# Reading a Minibinder Interface on Adenylate Kinase

A phenylalanine sits on a loop of the target, adenylate kinase from Thermoplasma acidophilum, in a site that mixes nonpolar patches with several arginines. Facing it is a minibinder of 64 residues and three helices.

Target sequence: MRSVITGVAGVGKTTVLDIVSKETGIKIVNYGTLMFDLAKKRGLVENRDQMRKLSRDIQIDLQKNAATEIGRMEDVIVDTHMSIKTPFGYLPGLPEWVLREINASAFIIIEADPELILRRRQNDPTRARDEDSVESIREHQEINRAFAAAYSIFSGATVKIITNEEGKPDKAAHDIIKVIAVD

Starting binder: GYVVPDDMTEAEQEAEIRKLMKEMSFDDIWFAIAFGLEMNGSDELSNKDLLEILMDAKRVLDAQ

Predicted starting complex, target first:
């Protein structure tokens, strides 16, 4: 079974996914890291900073090849973004041909209380965001739901929203395991 | 890659972004943003992030 998972910064995704990986042995693939690893294997780049300087055709090829590699995996969780927040609005995170190649059975959204997320972001000096608010975090989580619904229609997949309650990452991980085990 | 100058104001960054977005197709803008986001490992883009991504994309497109 192939699943796509997302969660906004501060949701606790890494902790939850570490539990899922340790309990099931399922492969977790970060889309950007896979593209970078493929580029390095081909001798196209030495570091991640060089990726945006590749020709457009090579960048597109890397995006396609990453999706094709994922599509050949029997069991995988793809860690990527369902939406992109910009100062000028939200953009879809997944183009049609990536969705087609991945052919996911489920889109999983890890969510948390926006107030908890804001507190976590404010306590992390590497994530200081002057324009963060409970309202903006709530909106981004809602937008991820909207994009996941659109992707699910295209892919014929389910959408599952899983709340990562403070202090209960094992519960969130077990809820994810139920989704990926159904297939 | 392109690095936003330290003395460029937020308003100047927005003006440069708008200029780049007028010079690029939506498909090129969207692809550049999606690809750049995956390299940054973030789910949000500041004006600085967006300007760096779009400037790198424009330079690559102009070199073709």
């Amino acid at each position: 079974m192939r699943s796509v998972i997302t969660g906004v910064a501060g949701v606790g995704k890494t902790t939850v996914l570490d539990i899922v990986s340790k309990e099931t042995g399922i492969k977790i693939v970060n889309y950007g890291t896979l593209m970078f690893d493929l580029a390095k294997k081909r001798g196209l780049v030495e570091n991640r900073d060089q990726m945006r300087k590749l020709s457009r055709d090579i960048q597109i090829d890397l995006q396609k090849n990453a999706a094709t590699e994922i599509g050949r995996m029997e069991d995988v969780i793809v860690d990527t973004h369902m939406s992109i927040k910009t100062p000028f609005g939200y953009l879809p995170g997944l183009p049609e041909w990536v969705l087609r190649e991945i052919n996911a059975s489920a889109f999983i959204i890890i969510e948390a209380d926006p107030e908890l997320i804001l507190r976590r972001r404010q306590n992390d000096p590497t994530r200081a965001r002057d324009e963060d608010s409970v309202e903006s975090i709530r909106e981004h989580q809602e937008i991820n739901r909207a994009f996941a619904a659109a992707y699910s229609i295209f892919s014929g997949a389910t959408v599952k929203i899983i709340t990562n309650e403070e202090g209960k990452p094992d519960k969130a991980a077990h809820d994810i395991i139920k989704v990926i085990a159904v297939d | 890659g392109y690095v936003v100058p330290d003395d460029m104001t937020e308003a100047e960054q927005e003006a440069e972004i708008r200029k780049l977005m007028k010079e690029m197709s939506f498909d090129d803008i969207w692809f550049a943003i999606a690809f750049g986001l995956e390299m940054n490992g973030s789910d949000e883009l500041s004006n600085k992030d967006l300007l760096e991504i779009l400037m790198d994309a424009k330079r690559v497109l102009d070199a073709q």

All structures and outcomes here are computed predictions, and none is measured. Each trial mutates the baseline, meaning the best binder so far.

## Trial 1

Problem: Estimate whether Asn40→Asp, in helix 2, improves, impairs, or maintains binding.

Solution: It likely maintains binding. A hydrogen bond to target Arg52 becomes a salt bridge, and either partner seems to suit the arginine. The baseline stays.

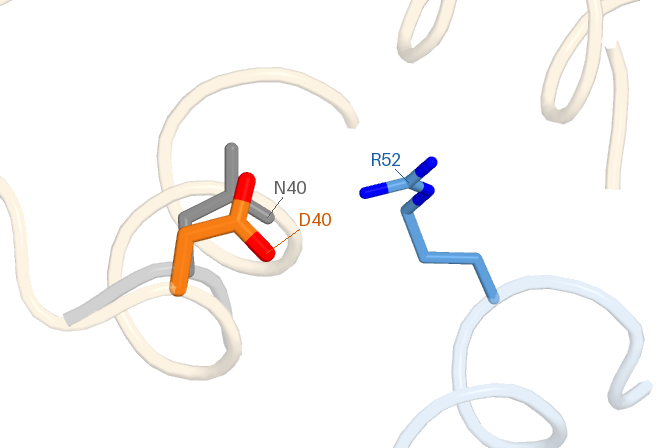
Asn40→Asp beside target Arg52, with the old side chain gray, the new one orange and the target blue. Here and below, any dashes link polar atoms that lie close in one sampled model; the text goes by what most predictions agree on, which may be fewer bonds.

## Trial 2

Problem: Does Gly36→Trp, in helix 2, damage the interface?

Solution: Yes, binding likely suffers, so glycine stays. Both residues only graze target Arg52, which leaves the loss unexplained. Contacts shift elsewhere along the helix, perhaps to accommodate the bulky ring.

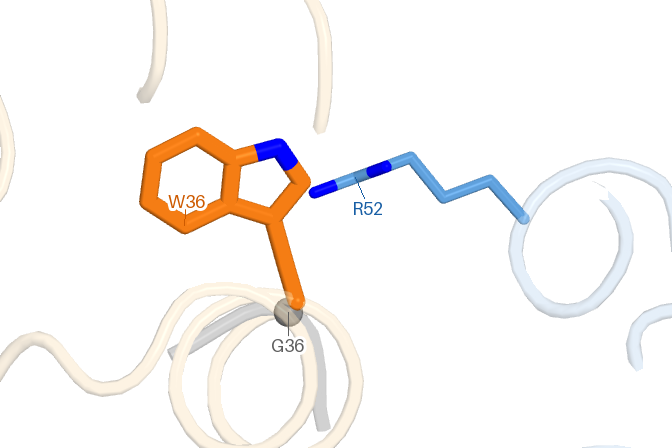
Gly36→Trp near target Arg52.

## Trial 3

Problem: In which direction do Met21→Phe, in helix 1, and Asn47→Tyr, in helix 3, push binding?

Solution: Slightly upward, by prediction. Binder Met21 has no lasting target contact, whereas Phe21 rests against target Phe88. Binder Tyr47 keeps the asparagine's contact with target Pro87 and also reaches Phe88. Aromatic clustering may help, though neither mutation can take the credit alone. Both enter the baseline.

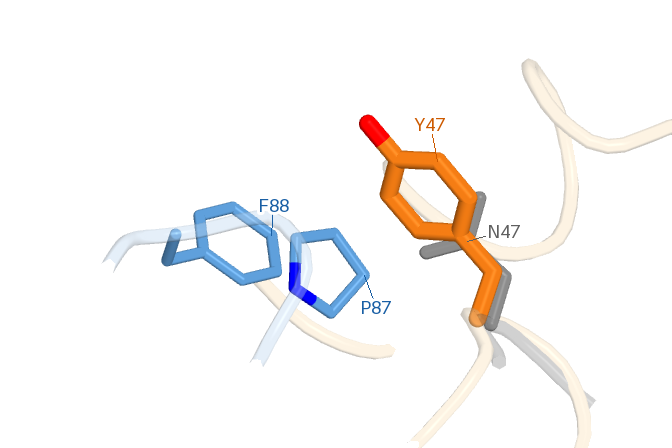
Asn47→Tyr with target Pro87 and Phe88.

## Trial 4

Problem: Estimate the effect of Tyr47→Ile on binding.

Solution: It likely impairs binding. Isoleucine still meets target Pro87 but loses Phe88, suggesting that the longer, flat ring spans this loop better. Tyrosine stays.

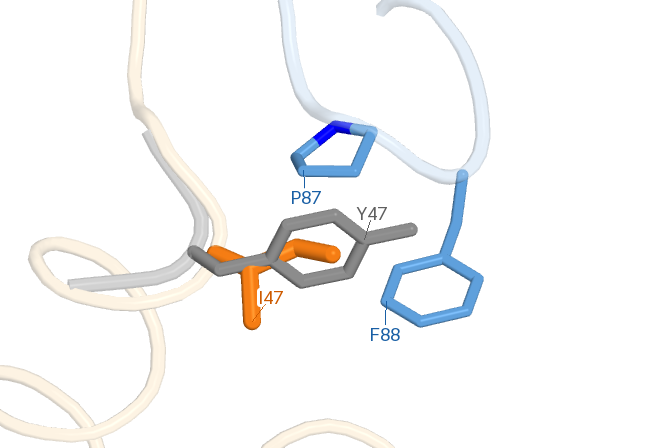
Tyr47→Ile with target Pro87 and Phe88.

## Trial 5

Problem: Do Ser42→Asp, in the loop after helix 2, and Gln64→Glu, at the C-terminus, harm the interface?

Solution: No, binding likely holds. Binder Asp42 keeps a backbone hydrogen bond to target His81 and adds salt bridges to Arg127 and Arg129. Either terminal residue bonds to the backbone of target Arg56. The new bridges may only repay the cost of shedding water. Neither mutation is kept.

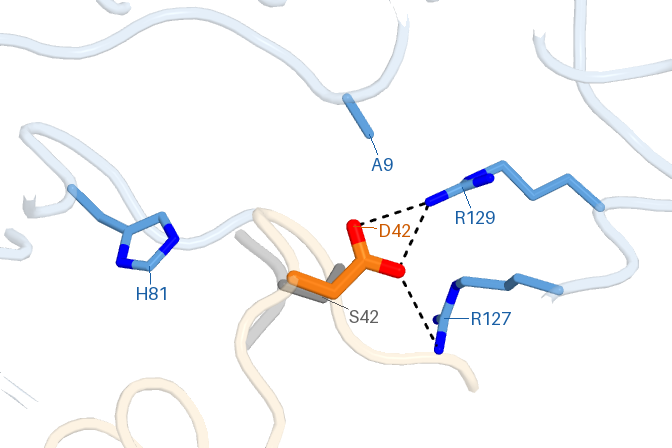
Ser42→Asp with target His81, Arg127 and Arg129.

## Trial 6

Problem: Which way does Val60→Gln, in helix 3, move binding?

Solution: Sharply downward, in the prediction. Valine nestles against target Lys53, Leu54 and Ser55. Glutamine lies against target Ser55 and Arg56 and hydrogen-bonds to the Leu54 and Arg56 backbones, while aromatic residues in binder helix 2 lose contacts. A compact nonpolar side chain apparently fits better, and valine stays.

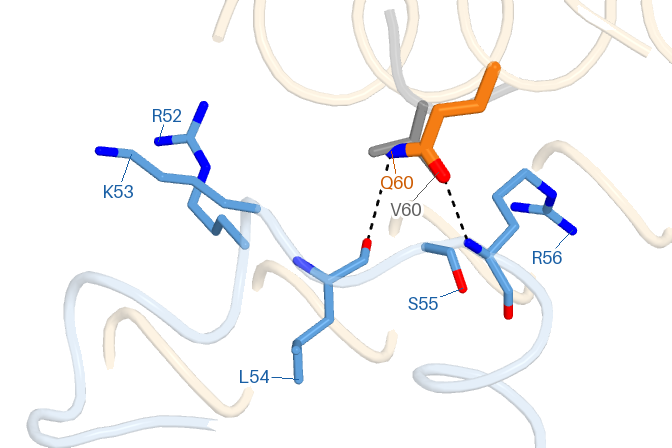
Val60→Gln along target Arg52 through Arg56.

## Trial 7

Problem: Estimate whether the loop mutation Glu44→Asp, together with Gln64→Glu, improves, impairs, or maintains binding.

Solution: The pair likely maintains it. The shorter binder Asp44 gives up target Arg121, Arg129 and His140 but forms a salt bridge with Lys85, which may compensate. Binder Glu64 preserves the bond to the target Arg56 backbone. The baseline stays.

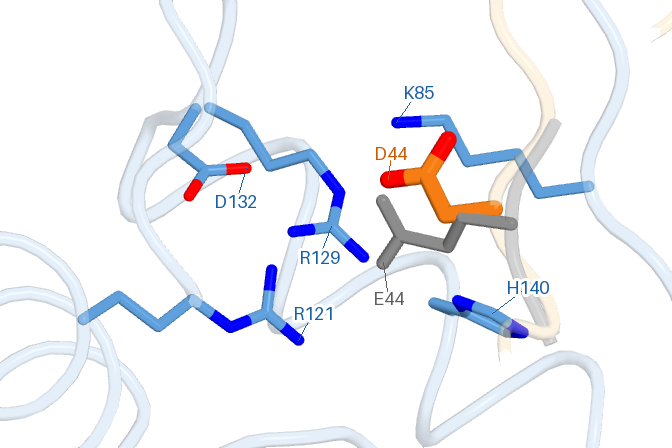
Glu44→Asp among target Lys85, Arg121, Arg129 and His140.

## Trial 8

Problem: Can you tell whether Trp30→Tyr, in helix 2, damages the interface?

Solution: It likely benefits binding instead. Both rings lie against target Pro92 and Pro95 and hydrogen-bond to the Pro92 backbone. Tyrosine also picks up target Leu91 as binder Phe26 releases it. The smaller ring may sit more comfortably, although tryptophan also reaches Leu91 in the starting design, so that contact is an incomplete explanation. Tyr30 joins the baseline.

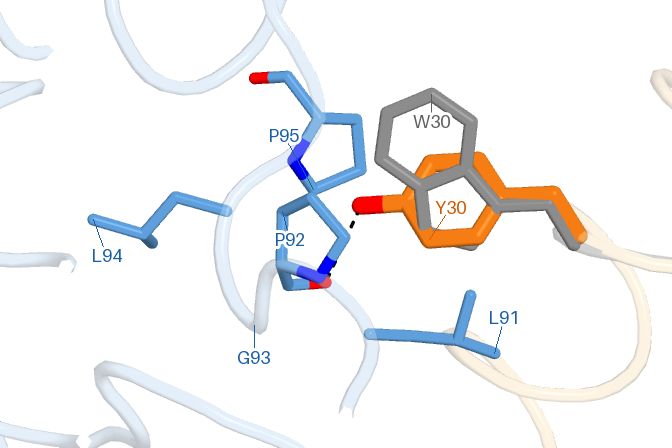
Trp30→Tyr against target Leu91, Pro92 and Pro95.

## Trial 9

Problem: In which direction does Glu52→Ser, in helix 3, push binding?

Solution: Nowhere; predicted binding stays put. Glutamate hardly reaches target Arg52, while serine hydrogen-bonds to it. Binder Asn40 loses its own bond to that arginine, so the exchange may be even. Serine is not kept.

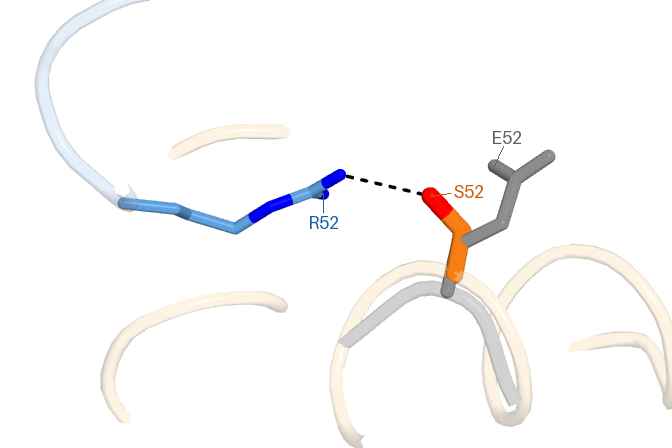
Glu52→Ser beside target Arg52.

## Trial 10

Problem: Estimate what Glu44→Asp does to binding on its own.

Solution: It likely maintains binding. On this baseline, both acids form salt bridges with target Lys85 and Arg121 and sit near the like-charged Asp132. Aspartate adds a backbone hydrogen bond to target Arg129 but also approaches Glu131, possibly offsetting the gain. Glutamate stays.

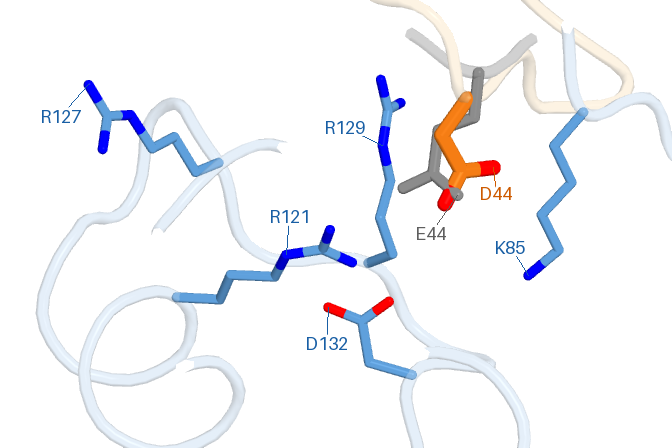
Glu44→Asp with target Lys85, Arg121, Arg129 and Asp132.

## Trial 11

Problem: Does Ile53→Asp, in helix 3, weaken the interface?

Solution: No, binding likely holds. Isoleucine leans on target Arg52, whereas aspartate finds no stable partner despite its complementary charge. That packing seems dispensable, and the baseline is unchanged.

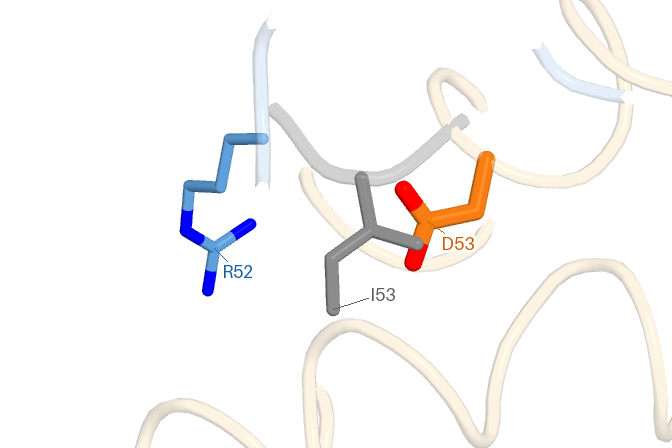
Ile53→Asp near target Arg52.

## Trial 12

Problem: Which way do Phe31→Leu and Met39→Ile, both in helix 2, move binding?

Solution: Slightly downward, as modelled. Binder Leu31 keeps target Arg56 and Ile60 but loses Gln59 and Gln63. Binder Ile39 keeps target Arg48 and Met51 but loses Gly32 and Met35, perhaps because its branched side chain lacks methionine's reach. This trial cannot separate the mutations, and both are dropped.

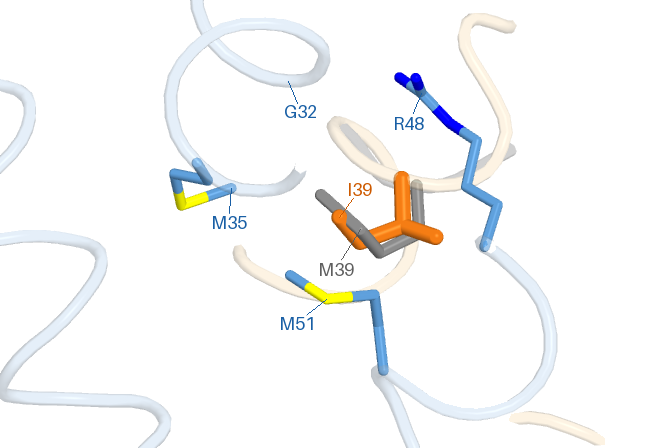
Met39→Ile among target Gly32, Met35, Arg48 and Met51.

## Trial 13

Problem: Estimate whether Phe31→Asn improves, impairs, or maintains binding.

Solution: It likely maintains binding. Phenylalanine covers target Arg56, Gln59, Ile60 and Gln63, while asparagine only brushes Arg56 and Ile60. The contacts do not explain this tolerance, which hints that Met39→Ile is the costlier mutation in Trial 12. The baseline stays.

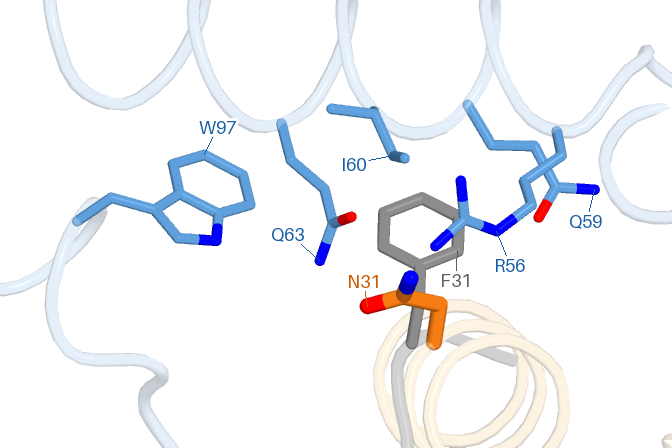
Phe31→Asn with target Arg56, Gln59, Ile60 and Gln63.

## Trial 14

Problem: Would Ala57→Arg, in helix 3, damage the interface?

Solution: No, binding is expected to hold. Alanine scarcely meets target Arg56; arginine lies against it and hydrogen-bonds to target Gln59. Repulsion between the positive charges may cancel those gains. Alanine stays.

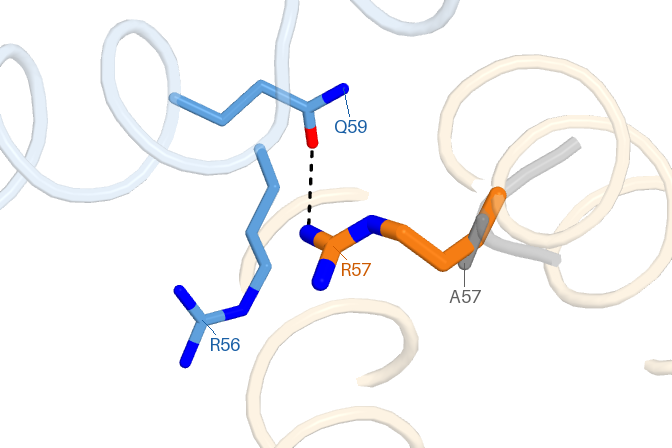
Ala57→Arg beside target Arg56 and Gln59.

## Trial 15

Problem: In which direction does the loop mutation Asp43→Asn push binding?

Solution: Neither way, by prediction. Contacts move from target Val8 and Ala9 to Gly7 and His81, while the His140 contact and the backbone-to-backbone bond with Lys85 persist. The charge appears unnecessary, and the baseline stays.

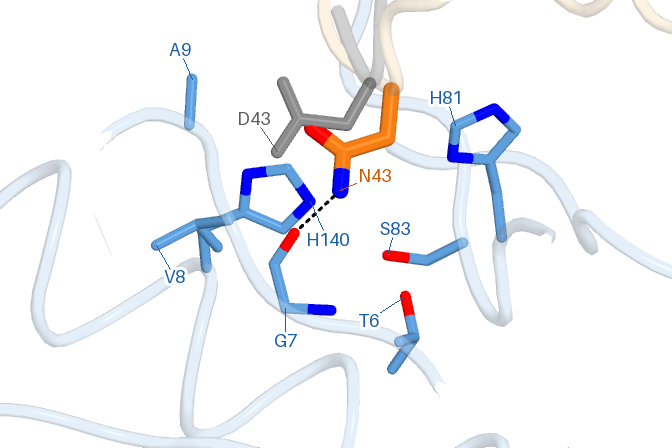
Asp43→Asn with target Gly7, Val8, Ala9, His81 and His140.

## Trial 16

Problem: Estimate the effect of Leu37→Ala, in helix 2, on binding.

Solution: It likely improves binding. Leucine presses against target His81 and Ile84. Alanine still touches Ile84, and its backbone now hydrogen-bonds to His81. Neighbouring binder Glu38 trades its own hydrogen bond to that histidine for packing. Removing bulk may let the helix settle closer. Ala37 joins the baseline.

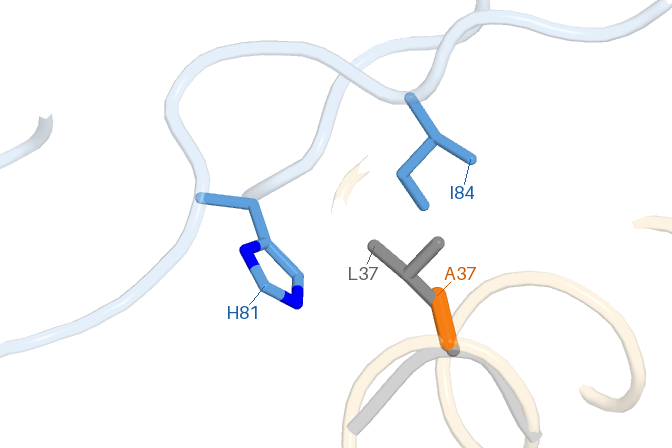
Leu37→Ala with target His81 and Ile84.

## What the target wants

The best design overall carries Met21→Phe, Trp30→Tyr, Leu37→Ala and Asn47→Tyr. It is predicted to bind far better than the start, with a confidently modelled interface.

Final binder: GYVVPDDMTEAEQEAEIRKLFKEMSFDDIYFAIAFGAEMNGSDELSYKDLLEILMDAKRVLDAQ

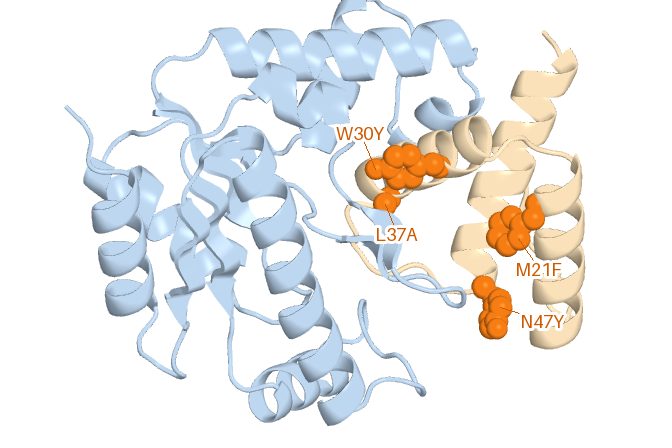
The final complex, with the target pale blue, the binder pale orange and side chains that differ from the start as orange spheres.

The predictions favor aromatic rings around target Phe88, supplied by binder positions 21 and 47, with the clearer evidence for tyrosine at 47. They prefer tyrosine to tryptophan at binder position 30, beside target Pro92, and alanine to leucine at 37, beside target His81. Compact valine suits binder position 60, and flexible methionine probably suits 39.

Binder Phe35 and Glu38 also meet target Met35, and the backbones of binder Asp43 and Leu45 pair with that of target Lys85, though no trial isolates the worth of these contacts.

The predictions argue most strongly against glutamine at binder position 60, and also against tryptophan at 36 and isoleucine at 47. New salt bridges or hydrogen bonds at binder positions 40, 42, 52 and 57 bring no clear gain. Overall, they favor side chains sized to fit the surface over additional polar side-chain contacts.